Student: Which surface does this 86-residue minibinder cover on its target, the RGS domain of mouse Regulator of G-protein signaling 3?

The target sequence is SLEKLLLHKYGLEVFQAFLRTEFSEENLEFWLACEDFKKVKSQSKMAAKAKKIFAEFIAIQACKEVNLDSYTREHTKENLQSITRGCFDLAQKRIFGLMEKDSYPRFLRSDLYLDLINQKKMSPPL

The starting binder is SDDEEMRLRNIAMRLEKAGREMEEGGGTLSPEDEEHLRRILAQIRDEEEFEYVMSEVRRLLARAGVSREAIDEIVSAFVEAWRRLQ

Co-folded model of the target and the binder:
């Protein structure tokens, strides 16, 4: 599963390389940034990081803009009014779903994935 | 449908990123990235989808500040590459 792939050190690295070949690595970068955000303990650091993530990935014309529908984008923007650990959960779920339905099936058929399995660096996530 | 629009918008955003990399690279991509570009273009099913995607690519590149001349060159390259896949 994509969940198991992203928990594996080599799986994550190879999937990131694959997304680079498809010009879509910002999706994984955003997902990872959201994971790191949820580990932040200080409220002041959490607030600063949330604003940075929004500006980098979610704002219209962000340099690493990810493909979100208007509702999810507005919902996330509203969450910045009172930042909590869950403020990116909907956006993160949407981007994970995008990768799971689009990039991940192509990755499983890619040479990058087959080389990873053939070298026994990772068991198949099937 | 909304799912099809999201699919085509996703393709356009990936092509816009490739176009910006071409601009940074003096109008070219590495041979490896050219192969990857071809694989992205192959995900476009017909001419109607291609026209929609190119319209979105132009809009996204303009939004990112790419000059009209550079946009024309980038889209011309994508048109030529897609025609070869037909």
């Amino acid at each position: 599963s994509l969940e198991k792939l992203l928990l594996h050190k080599y799986g994550l690295e190879v999937f990131q390389a694959f997304l680079r070949t498809e010009f879509s690595e910002e999706n994984l970068e955003f997902w990872l940034a959201c994971e790191d955000f949820k580990k932040v303990k200080s409220q002041s650091k959490m607030a600063a990081k949330a604003k940075k993530i929004f500006a980098e990935f979610i704002a219209i014309q962000a340099c690493k803009e990810v493909n979100l529908d208007s509702y999810t984008r507005e919902h996330t923007k509203e969450n910045l009014q009172s930042i909590t650990r869950g403020c990116f959960d909907l956006a993160q779920k949407r981007i994970f779903g995008l990768m799971e339905k689009d990039s991940y099936p192509r990755f499983l058929r890619s040479d990058l994935y087959l080389d990873l399995i053939n070298q026994k660096k990772m068991s198949p996530p099937l | 449908s909304d799912d099809e629009e999201m699919r085509l918008r996703n393709i356009a955003m990936r092509l816009e990123k490739a176009g910006r990399e071409m601009e940074e690279g003096g109008g070219t991509l590495s041979p490896e990235d050219e192969e990857h570009l071809r694989r992205i273009l192959a995900q476009i099913r017909d001419e109607e989808e291609f026209e929609y995607v190119m319209s979105e690519v132009r809009r996204l590149l303009a939004r990112a500040g790419v000059s009209r001349e550079a946009i024309d060159e980038i889209v011309s390259a994508f048109v030529e590459a897609w025609r070869r896949l037909q």

Tutor: It covers an acidic stretch of the target from Thr21 to Glu26, with Phe23 in its middle, a loop from Gln61 to Asp69, and a helical patch bearing Leu98, Asp102 and Arg106. The binder's first helix makes most of the contacts, helped by the second and third. All structures and outcomes here are computed, not measured.

Student: Up, down or flat: how does the binder substitution Gln43→Glu affect binding?

Tutor: Up, and by a lot, in the prediction. Gln43, on the binder's second helix, rests against target Arg106. Glutamate is similar in size but charged, and forms a salt bridge with that arginine, which apparently outweighs having the target's acidic Glu22 and Asp102 nearby. This becomes the best design so far.

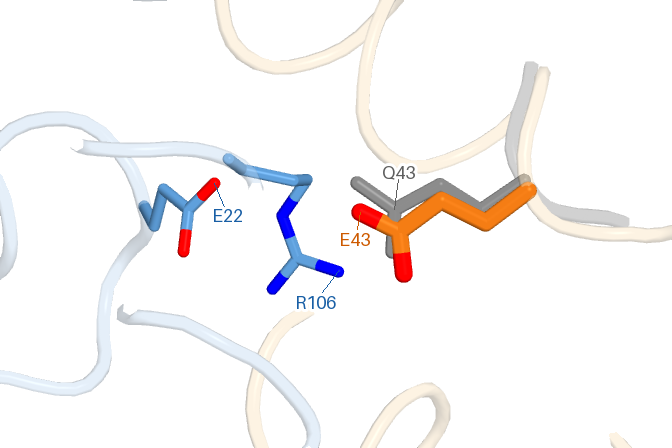
Gln43→Glu near target Glu22 and Arg106, with the old side chain gray, the new one orange and target residues blue. Dashes in these pictures mark polar contacts in a single prediction; only those that persist from model to model count as bonds in the text.

Student: How does the variant with Leu60→Arg and Ile71→Val compare with that?

Tutor: It slightly outperforms it in predicted affinity, so both are carried forward. Leu60, on the third helix, has no lasting target contact, whereas arginine makes a salt bridge to target Glu65. Position 71, on the fourth helix, stays off the interface. The bridge is the likelier cause, though neither change is tested alone.

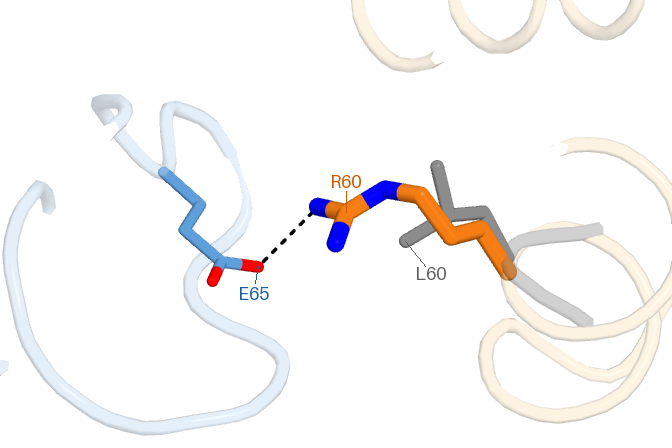
Leu60→Arg with target Glu65.

Student: If Lys17→Arg and His36→Arg were made, would binding suffer?

Tutor: Yes, predicted binding would suffer slightly, and neither is kept. On the first helix, Arg17 retains lysine's contact with target Phe23 and salt bridge to Glu26, adding hydrogen bonds to the backbone of Phe23 and Glu65. On the second, Arg36 still touches target Thr21 and bonds to the backbone there and at Arg20. Binder Asp33 and Ile40 lose contacts, however, which may offset the gains.

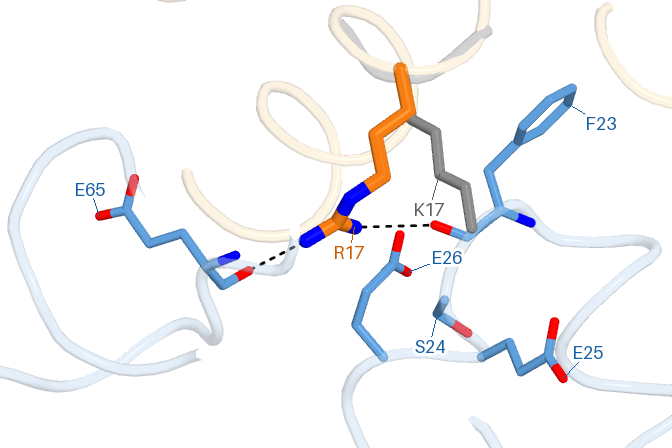
Lys17→Arg with target Phe23, Glu26 and Glu65.

Student: Is binding up, down or flat with Glu5→Ala, Asn10→Asp, His36→Asn and Glu43→Gln?

Tutor: Down, as modelled, so all four are dropped. Gln43 trades the salt bridge with target Arg106 for a hydrogen bond. On the first helix, Asp10 puts a negative charge beside target Asp102, where asparagine made a hydrogen bond. Either could hurt. Position 5 has no steady contact, and position 36 touches target Thr21 as before.

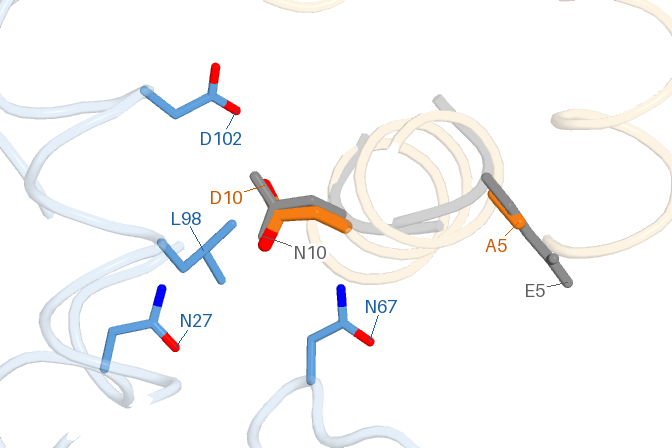
Asn10→Asp and Glu5→Ala with target Asn67, Leu98 and Asp102.

Student: How does Lys17→Arg alone compare with the best design so far?

Tutor: It falls slightly short in computed affinity, so lysine stays. Arginine again keeps the bridge to target Glu26 and adds backbone hydrogen bonds at Phe23 and Glu65, while binder Arg9 loses its packing against target Asn67. The contacts offer no clear explanation, but extra hydrogen bonds evidently do not guarantee a gain.

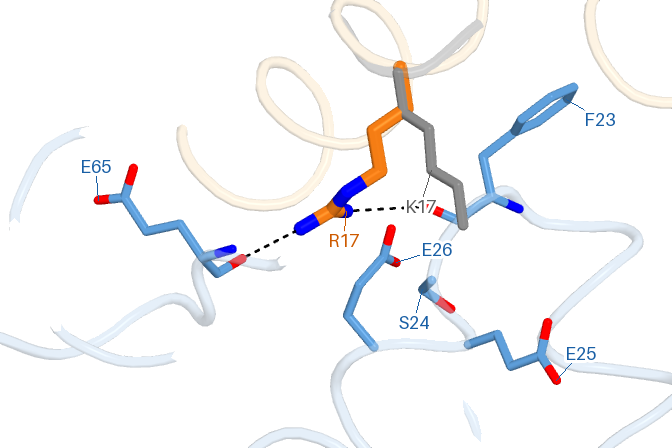
Lys17→Arg beside target Phe23 through Glu26 and Glu65.

Student: Would binding suffer with Met6→Ser?

Tutor: Yes, it is predicted to, and methionine is retained. Met6, on the first helix, lies against target Asn67 and hydrogen bonds to it through the backbone. Serine keeps that bond and adds another, but loses the packing. A small hydroxyl, which water can satisfy just as well, probably cannot repay the lost surface.

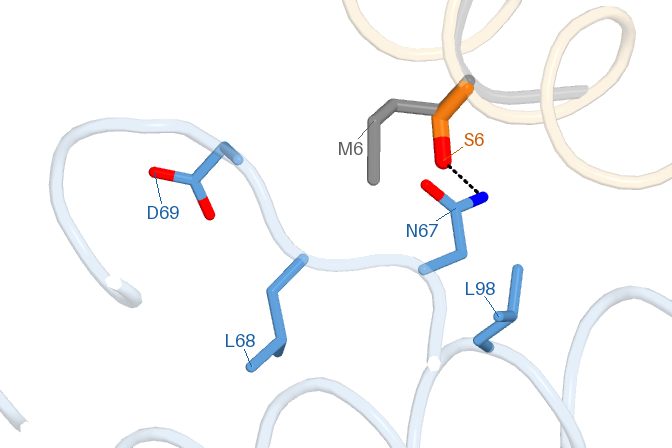
Met6→Ser with target Asn67, Leu68 and Asp69.

Student: Up, down or flat for Glu21→Val with His36→Arg?

Tutor: Flat, by prediction, so the design stays as it is. Position 21, on the first helix, touches target Phe23 with either side chain, and position 36 likewise touches Thr21. Both seem tolerant, although opposing effects could be cancelling.

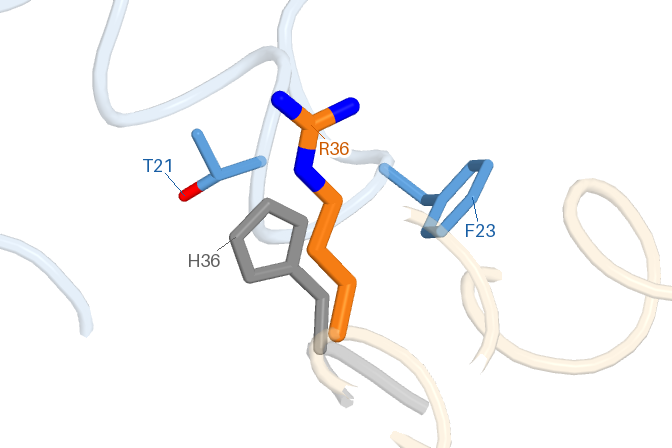
His36→Arg with target Thr21 and Phe23.

Student: How does a variant with Met6→Lys, Lys17→Ala and Asp33→Trp compare?

Tutor: It falls far short in predicted affinity and is set aside. Lys6 keeps the backbone bond to target Asn67 but loses methionine's packing. Ala17 still touches target Phe23 but cannot bridge to Glu26. Trp33, on the second helix, extends aspartate's contact with Phe23 to target Arg20 and Thr21. The losses at 6 and 17 are plausible causes, but the tryptophan may also contribute.

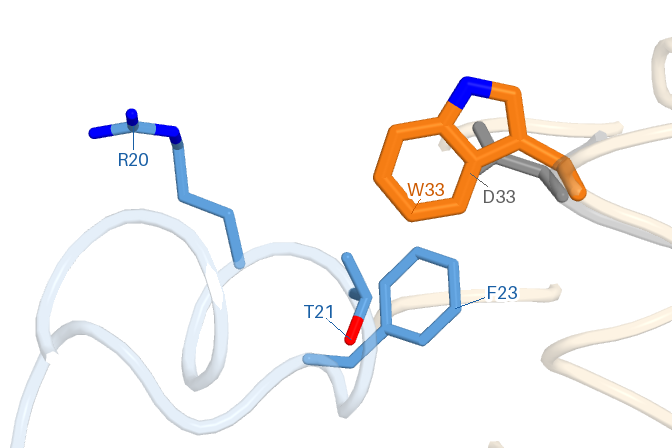
Asp33→Trp with target Arg20, Thr21 and Phe23.

Student: If Glu43→Gln were made by itself, would binding suffer?

Tutor: Yes, modelled binding would weaken, so Glu43 remains. Glutamine still lies against target Arg106, but the salt bridge is gone. The two side chains have nearly the same shape, and the swap favors glutamate in both directions, which points to charge as the reason.

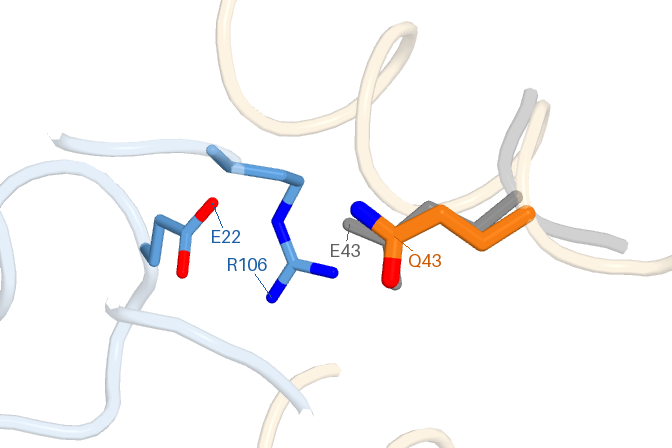
Glu43→Gln with target Glu22 and Arg106.

Student: Do Arg9→Lys and Asn10→Ser send binding up, down or leave it flat?

Tutor: Flat, as computed, and neither is adopted. On the first helix, Lys9 still touches target Asn67 but loses arginine's hydrogen bond to it, and sits near the target's positive Arg73. Ser10 gives up target Leu98 and Asp102 and bonds to Asn67 instead, perhaps compensating. The bond to Asp102 thus looks replaceable.

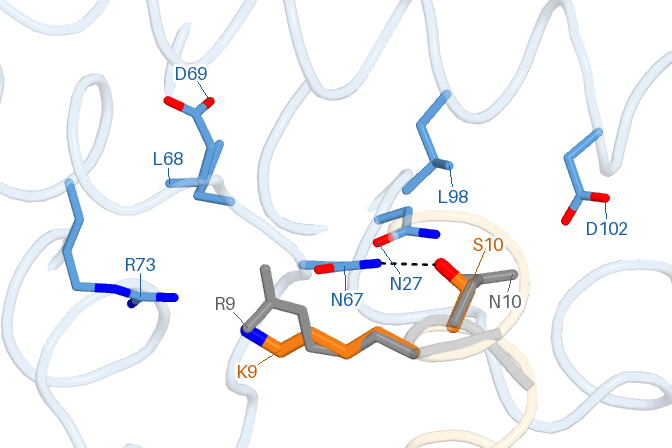
Arg9→Lys and Asn10→Ser with target Asn67, Arg73, Leu98 and Asp102.

Student: How does Lys17→Trp compare with the best design so far?

Tutor: Its predicted affinity falls far short, so it is discarded. Tryptophan touches target Phe23 and Cys63 but loses both the packing and the salt bridge with Glu26. Binder Arg9 also lets go of target Asn67, and binder Glu21 of Phe23. A bulky neutral ring probably leaves this acidic patch without its partner and disturbs the neighboring contacts.

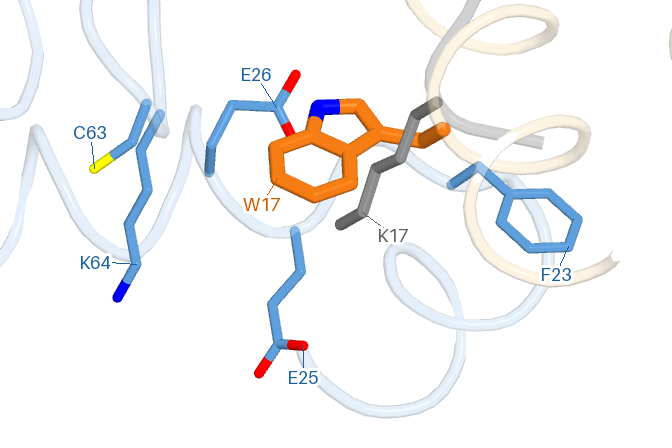
Lys17→Trp with target Phe23, Glu26 and Cys63.

Student: Would binding suffer with Met13→Lys, Ala18→Val and His36→Met?

Tutor: Yes, badly, according to the prediction, and the variant is dropped. Met13, on the first helix, nestles against target Glu65, Val66 and Asn67. Lysine makes hydrogen bonds and a bridge to target Glu26, but no longer packs against Glu65 or Val66, and binder residues 6, 9 and 10 lose hydrogen bonds. Val18, also on the first helix, touches target Phe23 as alanine does, while Met36 reaches beyond Thr21 to Glu22 and Phe23. Position 13 is the main suspect, though this variant cannot isolate it.

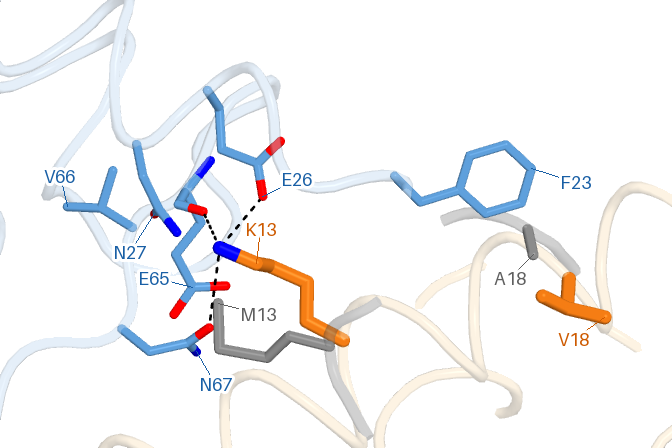
Met13→Lys and Ala18→Val with target Phe23, Glu26 and Glu65 through Asn67.

Student: Up, down or flat for Lys17→Arg, Ala18→Val, Glu56→Gln and Ala64→His?

Tutor: Slightly up in predicted binding, so all four enter the best design so far. Arg17 adds its backbone bonds to target Phe23 and Glu65, and Val18 offers Phe23 a larger nonpolar side chain. On the third helix, position 56 has no steady contact either way, while His64 just grazes target Gln61, Ala62 and Cys63, which alanine does not reach. No single substitution can take the credit.

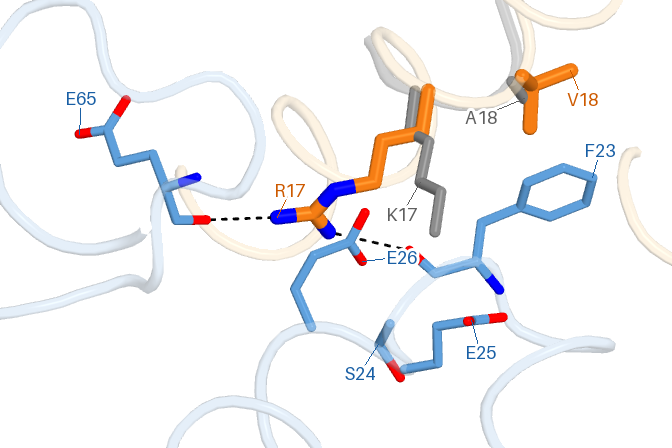
Lys17→Arg and Ala18→Val with target Phe23, Glu26 and Glu65.

Student: How does Met13→Ser compare with that design?

Tutor: It falls far short in modelled affinity, so Met13 stays. Serine hydrogen bonds to target Asn67 but gives up the packing along Glu65, Val66 and Asn67, and binder Met6 loses its hold on Asn67 and Leu68. This lone substitution suggests that methionine's long, flexible, nonpolar side chain seats this part of the helix against the loop.

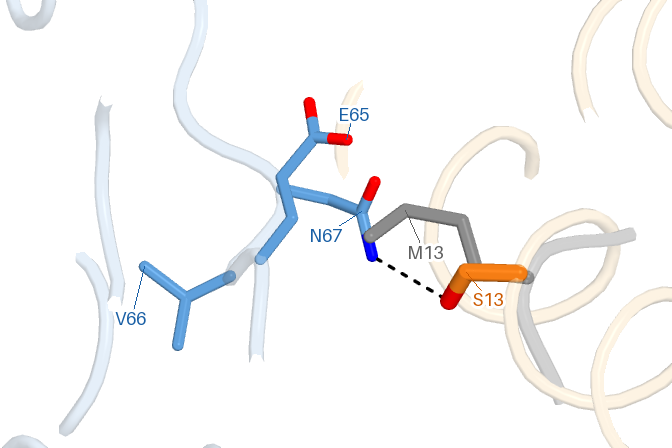
Met13→Ser with target Glu65, Val66 and Asn67.

Student: If Arg17→Lys, His36→Asn and His64→Arg were made, would binding suffer?

Tutor: No, it is actually expected to improve, and all three are kept. Where histidine only brushes the target loop, Arg64 lies against Gln61, hydrogen bonds to the backbone of Gln61 and Ala62, and forms a salt bridge with Glu65, although binder Arg63 loses its own bridge there. Lys17 gives up arginine's backbone bonds but pairs with target Glu25 as well as Glu26. Asn36 keeps the contact with Thr21. Arg64 and Lys17 are both plausible contributors.

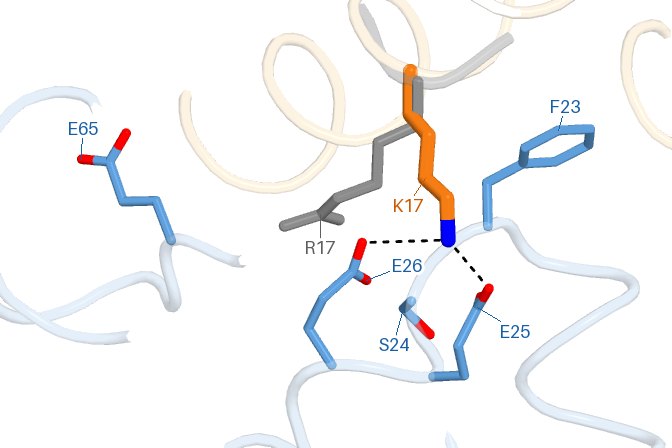
Arg17→Lys with target Phe23, Glu25, Glu26 and Glu65.

Student: In this setting, is Lys17→Arg up, down or flat?

Tutor: Flat in the prediction, so lysine is retained. Arginine regains the backbone bonds to target Phe23 and Glu65 and keeps the bridge to Glu26, but loses the one to Glu25, while binder Met6 comes away from target Asn67. The gains and losses appear to balance.

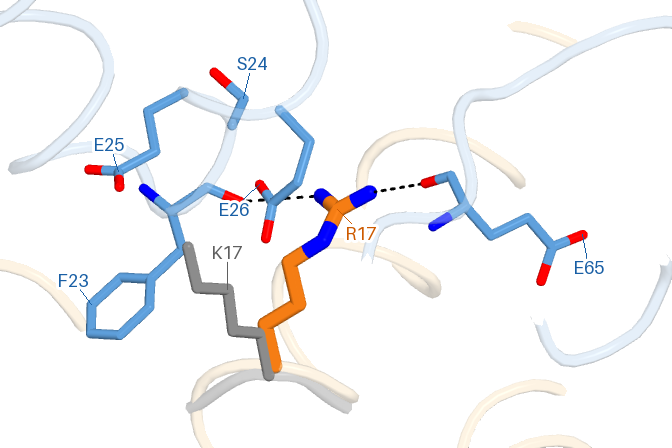
Lys17→Arg with target Phe23, Glu25, Glu26 and Glu65.

Student: Which design is best overall?

Tutor: The one carrying Ala18→Val, His36→Asn, Gln43→Glu, Glu56→Gln, Leu60→Arg, Ala64→Arg and Ile71→Val relative to the start. It is predicted to bind far better than the starting binder, and its interface is modelled with confidence.

Its sequence is SDDEEMRLRNIAMRLEKVGREMEEGGGTLSPEDEENLRRILAEIRDEEEFEYVMSQVRRRLARRGVSREAVDEIVSAFVEAWRRLQ

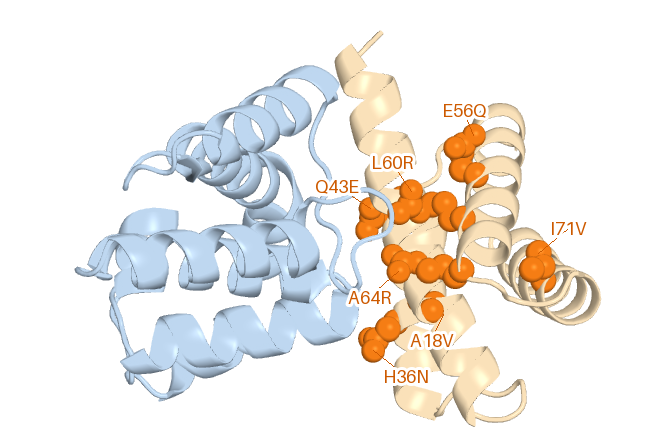
The whole final complex, with the target pale blue, the binder pale orange and side chains that differ from the start as orange spheres.

Student: What does this target want from a binder?

Tutor: The predictions favor nonpolar packing against the target loop, supported by well-placed charges. The clearest preferences are methionine at binder positions 6 and 13 around target Asn67, glutamate at 43 facing target Arg106, and a positive side chain at 17 facing target Glu26, where lysine matches or slightly beats arginine. Arginines at 60 and 64 near target Glu65, and valine at 18 against Phe23, appear in improved variants, though only alongside other changes. Binder positions 9, 10, 21 and 36 seem more forgiving, but an acid at 10, beside target Asp102, is suspect.

The predictions argue against shrinking either methionine to serine, neutralizing position 43, or putting a bulky neutral ring at 17. Added hydrogen bonds do not make up for losing that packing or those charge pairs.